User: What chemical problem does this site on the Sphingomonadales acyl dehydratase pose for a nanobody?

Target sequence: MDDILYFEDIEIGDSFAFGPLTVSREETIAFATEFDAQPFHLSDEAAATTHFATLSASGWHTTALFMKMFVTEMQKNPGRQAASLGAIGVDELRWLRPLRPDDTLRGTSEVIDKKASQSRPEMGIVRSKVTILNQDDQPVLTMIPIAMWRTRPV

Starting nanobody: QVQLQESGGGLVQAGESLRLSCAASGGTEVLNLLGWFRQAPGKEREFVASINGGNGKTYAMDFVKGRFTISRDNSKNTLYLQMNSLKPEDTAVYYCAANSMFFRPLLESSYLYWGQGTQVTVSS

The predicted pose of the binder on its target:
Amino acid sequence: MDDILYFEDIEIGDSFAFGPLTVSREETIAFATEFDAQPFHLSDEAAATTHFATLSASGWHTTALFMKMFVTEMQKNPGRQAASLGAIGVDELRWLRPLRPDDTLRGTSEVIDKKASQSRPEMGIVRSKVTILNQDDQPVLTMIPIAMWRTRPV
Amino acid sequence: QVQLQESGGGLVQAGESLRLSCAASGGTEVLNLLGWFRQAPGKEREFVASINGGNGKTYAMDFVKGRFTISRDNSKNTLYLQMNSLKPEDTAVYYCAANSMFFRPLLESSYLYWGQGTQVTVSS
Repeated sequence: MDDILYFEDIEIGDSFAFGPLTVSREETIAFATEFDAQPFHLSDEAAATTHFATLSASGWHTTALFMKMFVTEMQKNPGRQAASLGAIGVDELRWLRPLRPDDTLRGTSEVIDKKASQSRPEMGIVRSKVTILNQDDQPVLTMIPIAMWRTRPV
Repeated sequence: QVQLQESGGGLVQAGESLRLSCAASGGTEVLNLLGWFRQAPGKEREFVASINGGNGKTYAMDFVKGRFTISRDNSKNTLYLQMNSLKPEDTAVYYCAANSMFFRPLLESSYLYWGQGTQVTVSS
């Protein structure tokens, strides 16, 4: 049996768990320095005068950590990505809670919708609800990636 | 690396019950695919039941439906198989298996981690 996951093999309710991953202070500052150098992402002192209160990671860093955890876990399942055509976007991205240095993240993805493409019968669209949780099981991020998947060759 | 260990097997009379347990240890990942397989002497290993860790939905083969119940205890990271009304044809080595990805739960290839098995013997 071949392990390639084609569009037809994906069912609503299919799910994927990934992580854990712990984020260091050094990683938090390094990402923000390069990509989101707002003061409250760079030091506790700067954050203290804001509603963040202490150093927090960029929301974009949390979003990138989703991909890191997802890809790391997917690589344990060879062939699963062979029919993936990548994502075309993300719906409803929300940064629900600050991510702090030394927080441990984990995530889940659940397929909530699938739709065959009328104009491109060689592919379909899958929408999945992603939730990223901290060590206290509190949501830090939610979003709905929109992924393209190849249909099974005839 | 995740390691799975079954327990609760043994010798029972037809009509009796057993509860199998599977403890996960040695890894840190959440397991969204959890299942039981069995292998009778001289036969291929076959799917028995699974649970989707993301939504709690369960799947079971017709030959055990109504008799076997799969469940999990998230607080103990333990998977269970409650086996009621056991028959001699249920005699097999029972394996727990898991993966972080829930898809195609009937296929052995969907499971990355496997226990070493526990013997269940049902005498008439």

Reply: The site combines strands, helices and loops, with acidic and basic side chains close to hydrophobic ones. A binder has to cover the greasy parts while satisfying polar groups that would otherwise bond to water. All structures and binding effects here are computed predictions, not measurements.

Numbering is sequential along each chain, rather than by an antibody scheme. Each mutant changes the nanobody and is compared with the baseline, the best design so far.

User: Does N52S favour or disfavour binding?

Reply: It strongly disfavours predicted binding. The binder's N52, in CDR2, hydrogen-bonds to target S15 and the backbone of target G13. Serine is shorter and probably cannot bridge the two, though the mutant has no reliable placement in which to check. N52 stays.

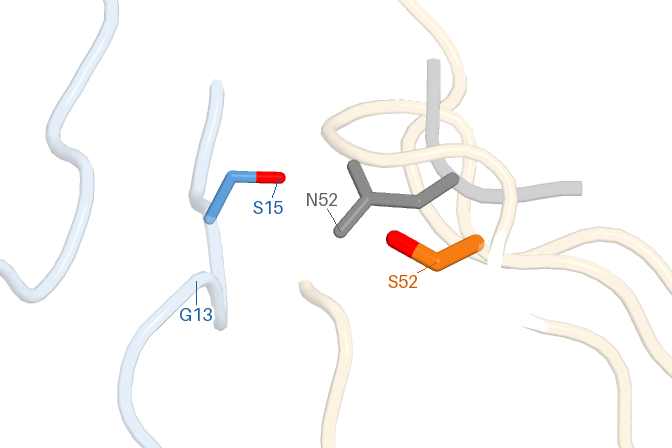
N52S near target G13 and S15, with the old side chain gray, the new one orange and target residues blue. Here and below, any dashes link polar atoms that lie close in one sampled model; the text follows the consensus of the predictions, so the two can differ.

User: With Y113W, does the binder become less sticky?

Reply: Yes, it is predicted to be far less sticky, with no dependable binding geometry. The binder's Y113, in CDR3, only grazes target K76, so the contacts don't explain a loss this large. Tyrosine is kept.

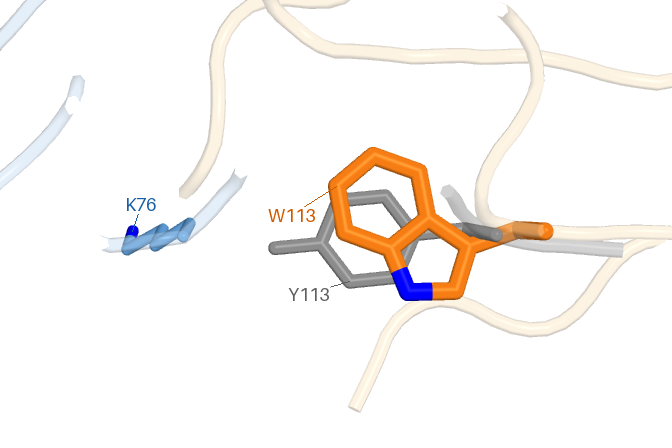
Y113W near target K76.

User: Tell me whether S100V with S109G affects binding.

Reply: It seems to: predicted binding weakens sharply. In CDR3, the binder's S100 pairs its backbone with target A17 and hydrogen-bonds to target E73, while its S109 hydrogen-bonds to target D3. Both mutations remove a hydroxyl suited to an acidic partner. Either could explain why the modelled complex becomes uncertain, and neither is kept.

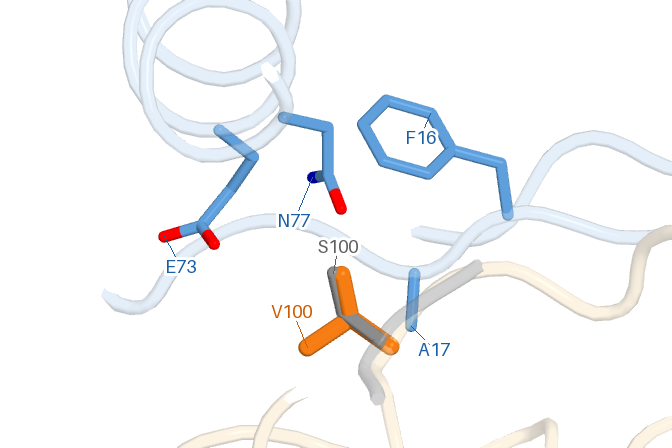
S100V with target F16, A17, E73 and N77.

User: Would G54L be a gain or a loss?

Reply: A predicted gain. The binder's G54, in CDR2, hardly reaches target S15, whereas leucine lies against target S15, T108 and E110, apparently covering a vacant patch of strand surface.

Elsewhere, the binder's F103 trades target R80 for I10 and D14, and its R104 gains packing against target L5, which may also contribute. G54L joins the baseline.

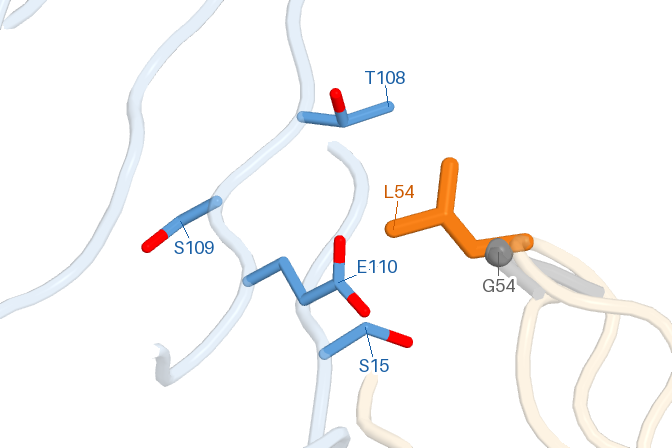
G54L with target S15, T108, S109 and E110.

User: Verdict on F103I with L112F?

Reply: Highly detrimental in the prediction, leaving no trustworthy placement. In CDR3, the binder's F103 rests on target L5, I10 and D14, and its L112 on target K76. Isoleucine may cover less than the flat ring, or phenylalanine may crowd the lysine. This pair cannot separate those possibilities, and both mutations are dropped.

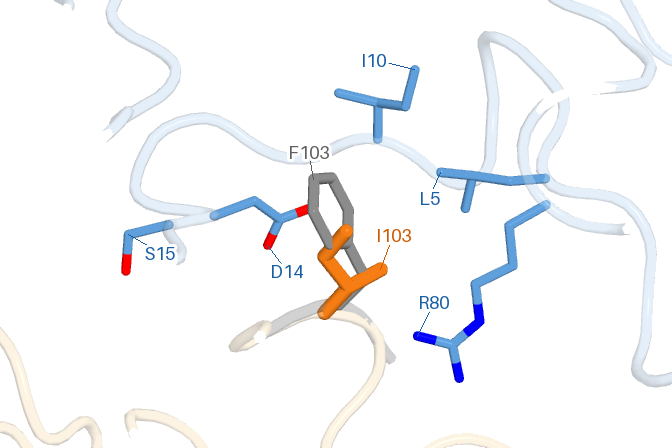
F103I with target L5, I10, D14, S15 and R80.

User: Is L54W favourable or unfavourable?

Reply: Very unfavourable for predicted binding. The binder's L54 fits against target S15, T108 and E110, but with tryptophan no clear arrangement emerges. The large, rigid indole plausibly exceeds the available room, so leucine remains.

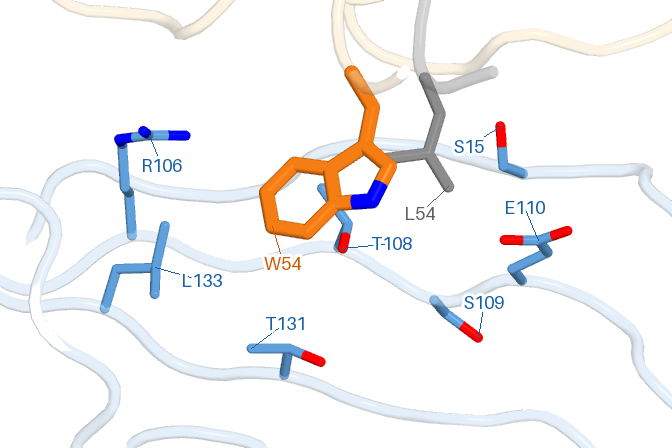
L54W with target S15, R106, T108, S109, E110, T131 and L133.

User: Does N99D with F103L make the binder less sticky?

Reply: Yes, much less in the prediction, and its position becomes uncertain. The binder's N99, in CDR3, hydrogen-bonds to target N77; aspartate adds a charge and cannot donate a hydrogen bond as the amide can. Leucine at 103 removes the ring lying on target L5, I10 and D14. Either could be responsible, and the baseline stands.

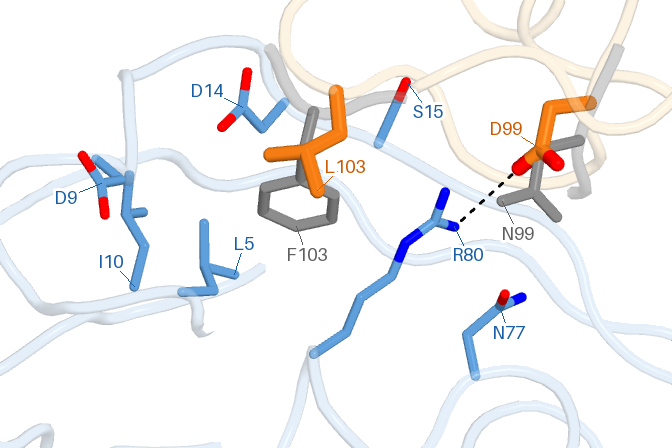
N99D and F103L with target L5, D9, I10, D14, S15, N77 and R80.

User: Does M101S affect binding?

Reply: It seems to: computed binding weakens greatly. The binder's M101, in CDR3, nestles among target F16, M74, N77 and R80. Serine keeps only F16 from that set and adds a hydrogen bond to the backbone of target A17.

The nanobody also shifts, separating its T28 from target P20 and its E29 from target E73 and K76. Methionine's long, flexible, hydrophobic side chain appears to be an anchor that the new bond cannot replace. It stays.

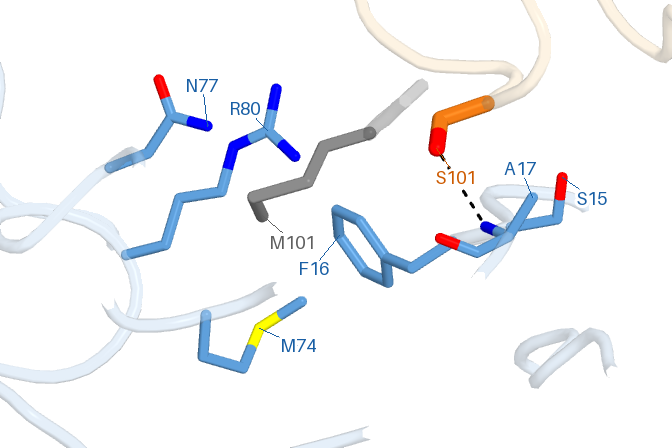
M101S with target S15, F16, A17, M74, N77 and R80.

User: F102N: gain or loss?

Reply: Neither one, as predicted binding is about the same. The binder's F102, in CDR3, lies on target D14 and S15 and makes a backbone-to-backbone hydrogen bond with S15. Asparagine loses the packing but preserves the bond, suggesting that the main chain matters more here than the ring. The baseline keeps F102.

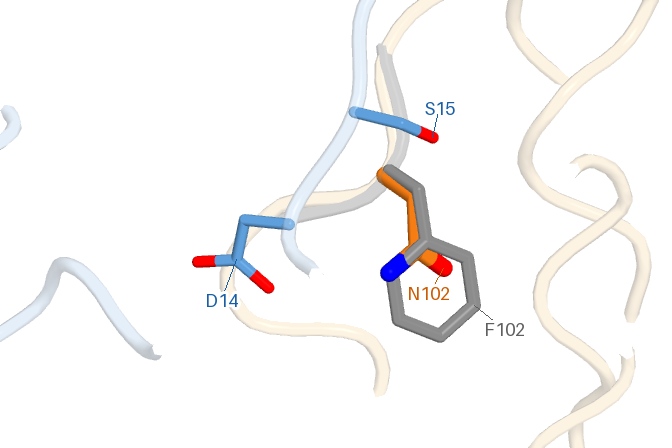
F102N beside target D14 and S15.

User: What is the verdict on R104L?

Reply: Detrimental to predicted binding. The binder's R104, in CDR3, packs against target L5 and D9 and forms a salt bridge with D9, despite sitting near the positive target R152. Leucine retains the packing and removes that repulsion, but gives up the bridge. Arginine's polar tip seems worth its cost, and it is retained.

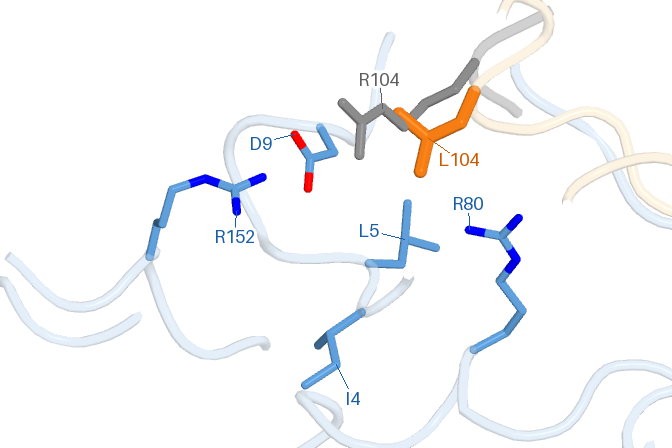
R104L with target I4, L5, D9, R80 and R152.

User: Do S100T and F102Y together favour binding?

Reply: They disfavour it in the prediction. Threonine preserves serine's bonds to target A17 and E73 and adds packing on A17. Tyrosine keeps the backbone bond to target S15 but no longer lies against that residue.

In CDR2, the binder's N52 loses its bond to target S15, and its L54 leaves target T108. The added bulk may disturb the neighbouring loop, but neither mutation can be singled out. Both are dropped.

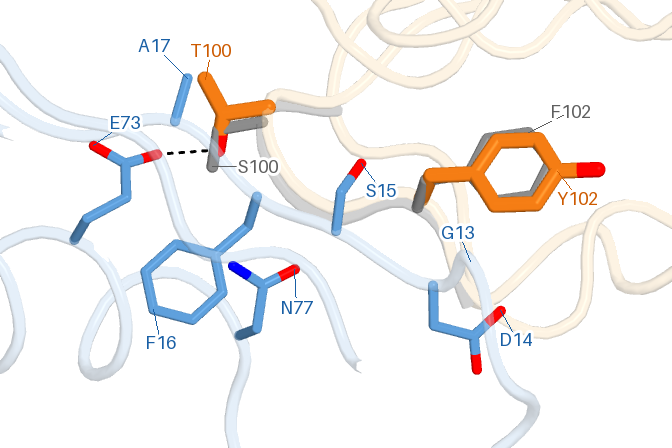
S100T and F102Y with target G13, D14, S15, F16, A17, E73 and N77.

User: With S100Y and S110T, is the binder less sticky?

Reply: Yes, predicted stickiness falls steeply, and no credible complex emerges. The binder's S100 sits between target A17 and E73, where a tyrosine ring may not fit. Its S110, also in CDR3, hydrogen-bonds to target R80, and threonine keeps a hydroxyl but adds a branch. Crowding at 100 is plausible but not isolated. Both serines stay.

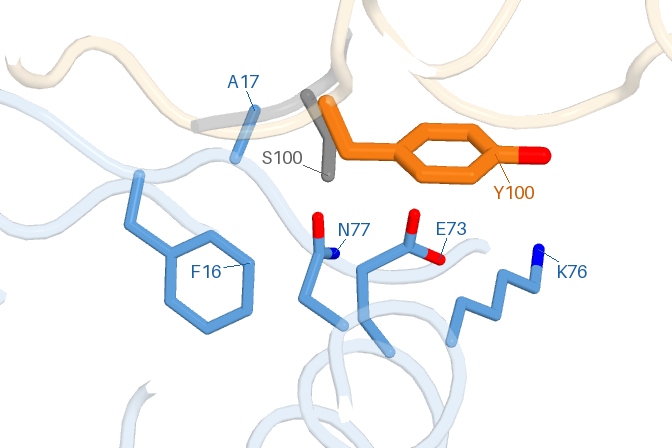
S100Y, laid onto the baseline's pose, with target F16, A17, E73, K76 and N77.

User: Does L112F alone affect binding?

Reply: It seems to: modelled binding is far weaker, with no settled placement. The binder's L112 leans on target K76, and a rigid ring may fit that spot poorly. This mutation could by itself account for the earlier result with F103I, so the effect of F103I remains unknown. Leucine is kept.

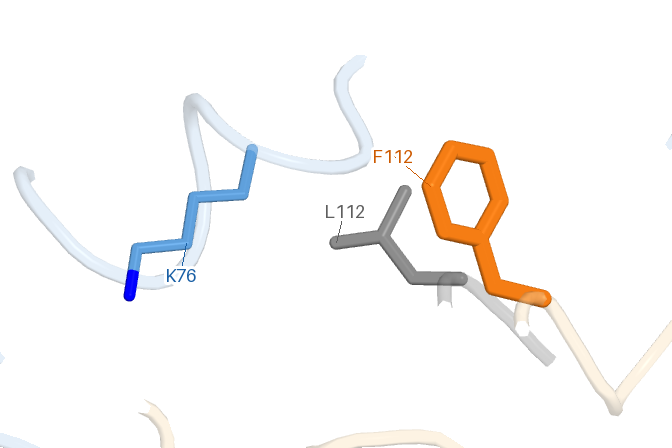
L112F beside target K76.

User: Would L54V be a gain or a loss?

Reply: A large predicted loss, with the binding geometry unresolved. Valine is shorter than leucine and may not span target S15, T108 and E110. Yet glycine is tolerated, so lost reach cannot be the whole explanation. Branching next to the backbone may strain the loop. L54 remains.

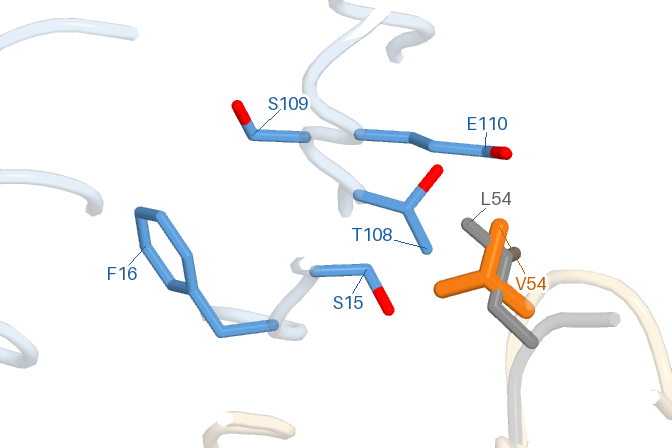
L54V with target S15, F16, T108, S109 and E110.

User: Verdict on E29A?

Reply: Beneficial, according to the prediction. The binder's E29, in CDR1, forms a salt bridge with target K76 but also sits near the negative target E73. Alanine makes no persistent contact, while the binder's N32 regains packing on target A17. Relieving repulsion may outweigh losing the bridge. E29A enters the baseline.

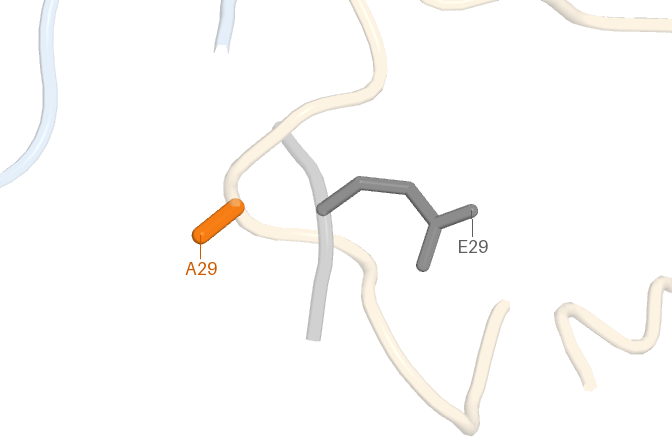
E29A, with the old binder laid onto the new pose and no target residue close enough to draw.

User: Does R104K favour or disfavour binding?

Reply: It disfavours predicted binding. Lysine keeps the packing on target L5 and D9 and the salt bridge to D9, and it avoids the close approach to target R152, so the contacts don't explain the decline. Since leucine also does worse, arginine's broad, flat guanidinium group may matter beyond its charge. R104 stays.

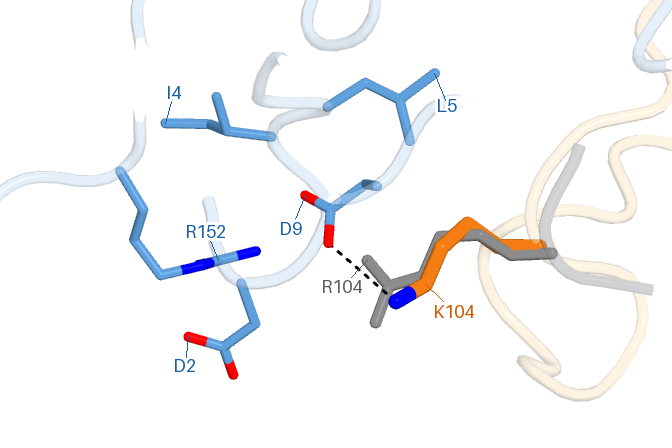
R104K with target D2, I4, L5, D9 and R152.

User: With K57R and F102T, does the binder become less sticky?

Reply: No, it is predicted to become stickier. In CDR2, the binder's K57 has no lasting contact, and arginine just brushes target I12. Threonine at 102 keeps the backbone pairing with target S15, packs against it, and adds hydrogen bonds to its backbone and to target D14.

The binder's V30 also gains packing on target E73, and its N55 bonds to target E110. A small hydroxyl-bearing side chain plausibly suits this polar strand, but the credit belongs to the pair. Both are carried forward.

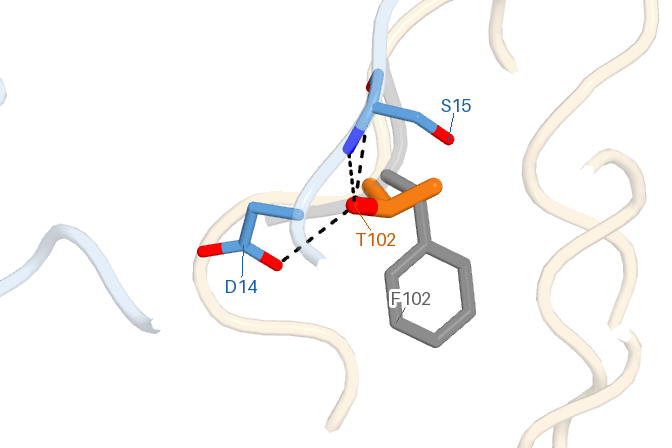
F102T beside target D14 and S15.

User: Which design is best overall, and what does this target want?

Reply: The best carries E29A, G54L, K57R and F102T. Its predicted binding is far better than the starting nanobody's, and its interface is modelled with confidence.

Final sequence: QVQLQESGGGLVQAGESLRLSCAASGGTAVLNLLGWFRQAPGKEREFVASINGLNGRTYAMDFVKGRFTISRDNSKNTLYLQMNSLKPEDTAVYYCAANSMTFRPLLESSYLYWGQGTQVTVSS

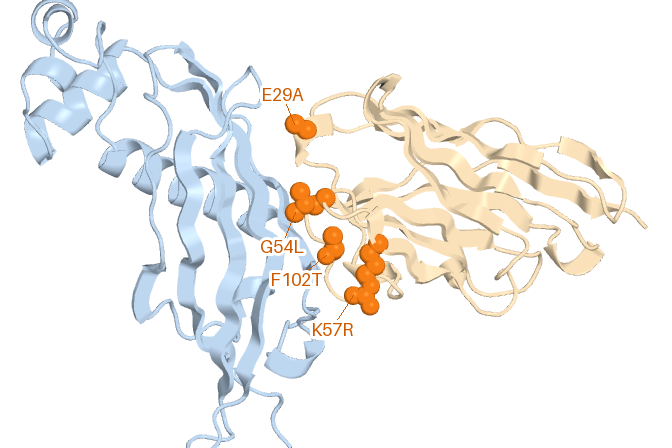
The final complex, with the target pale blue, the binder pale orange and side chains that differ from the start as orange spheres.

The predictions favour a binder that hydrogen-bonds along the target strand from G13 to A17. Binder positions 100 and 102 supply backbone pairing, with serine at 100 also bonding to target E73 and threonine at 102 to target D14. The binder's N32, N52 and N55 add amide contacts along the same strand, while its N99 and S109 reach target N77 and D3.

Around that network, they favour closely fitted side chains: methionine at 101 against target F16 and M74, leucine at 54 across target S15, T108 and E110, and arginine at 104 beside target D9, although its salt bridge is absent from the final model. The binder's F103 covers target L5 and I10, but is only ever replaced in paired mutants, so the need for its ring is less certain.

The predictions argue against glutamate at 29 near target E73, serine at 52 or 101, valine or tryptophan at 54, leucine or lysine at 104, and larger side chains at 112 or 113.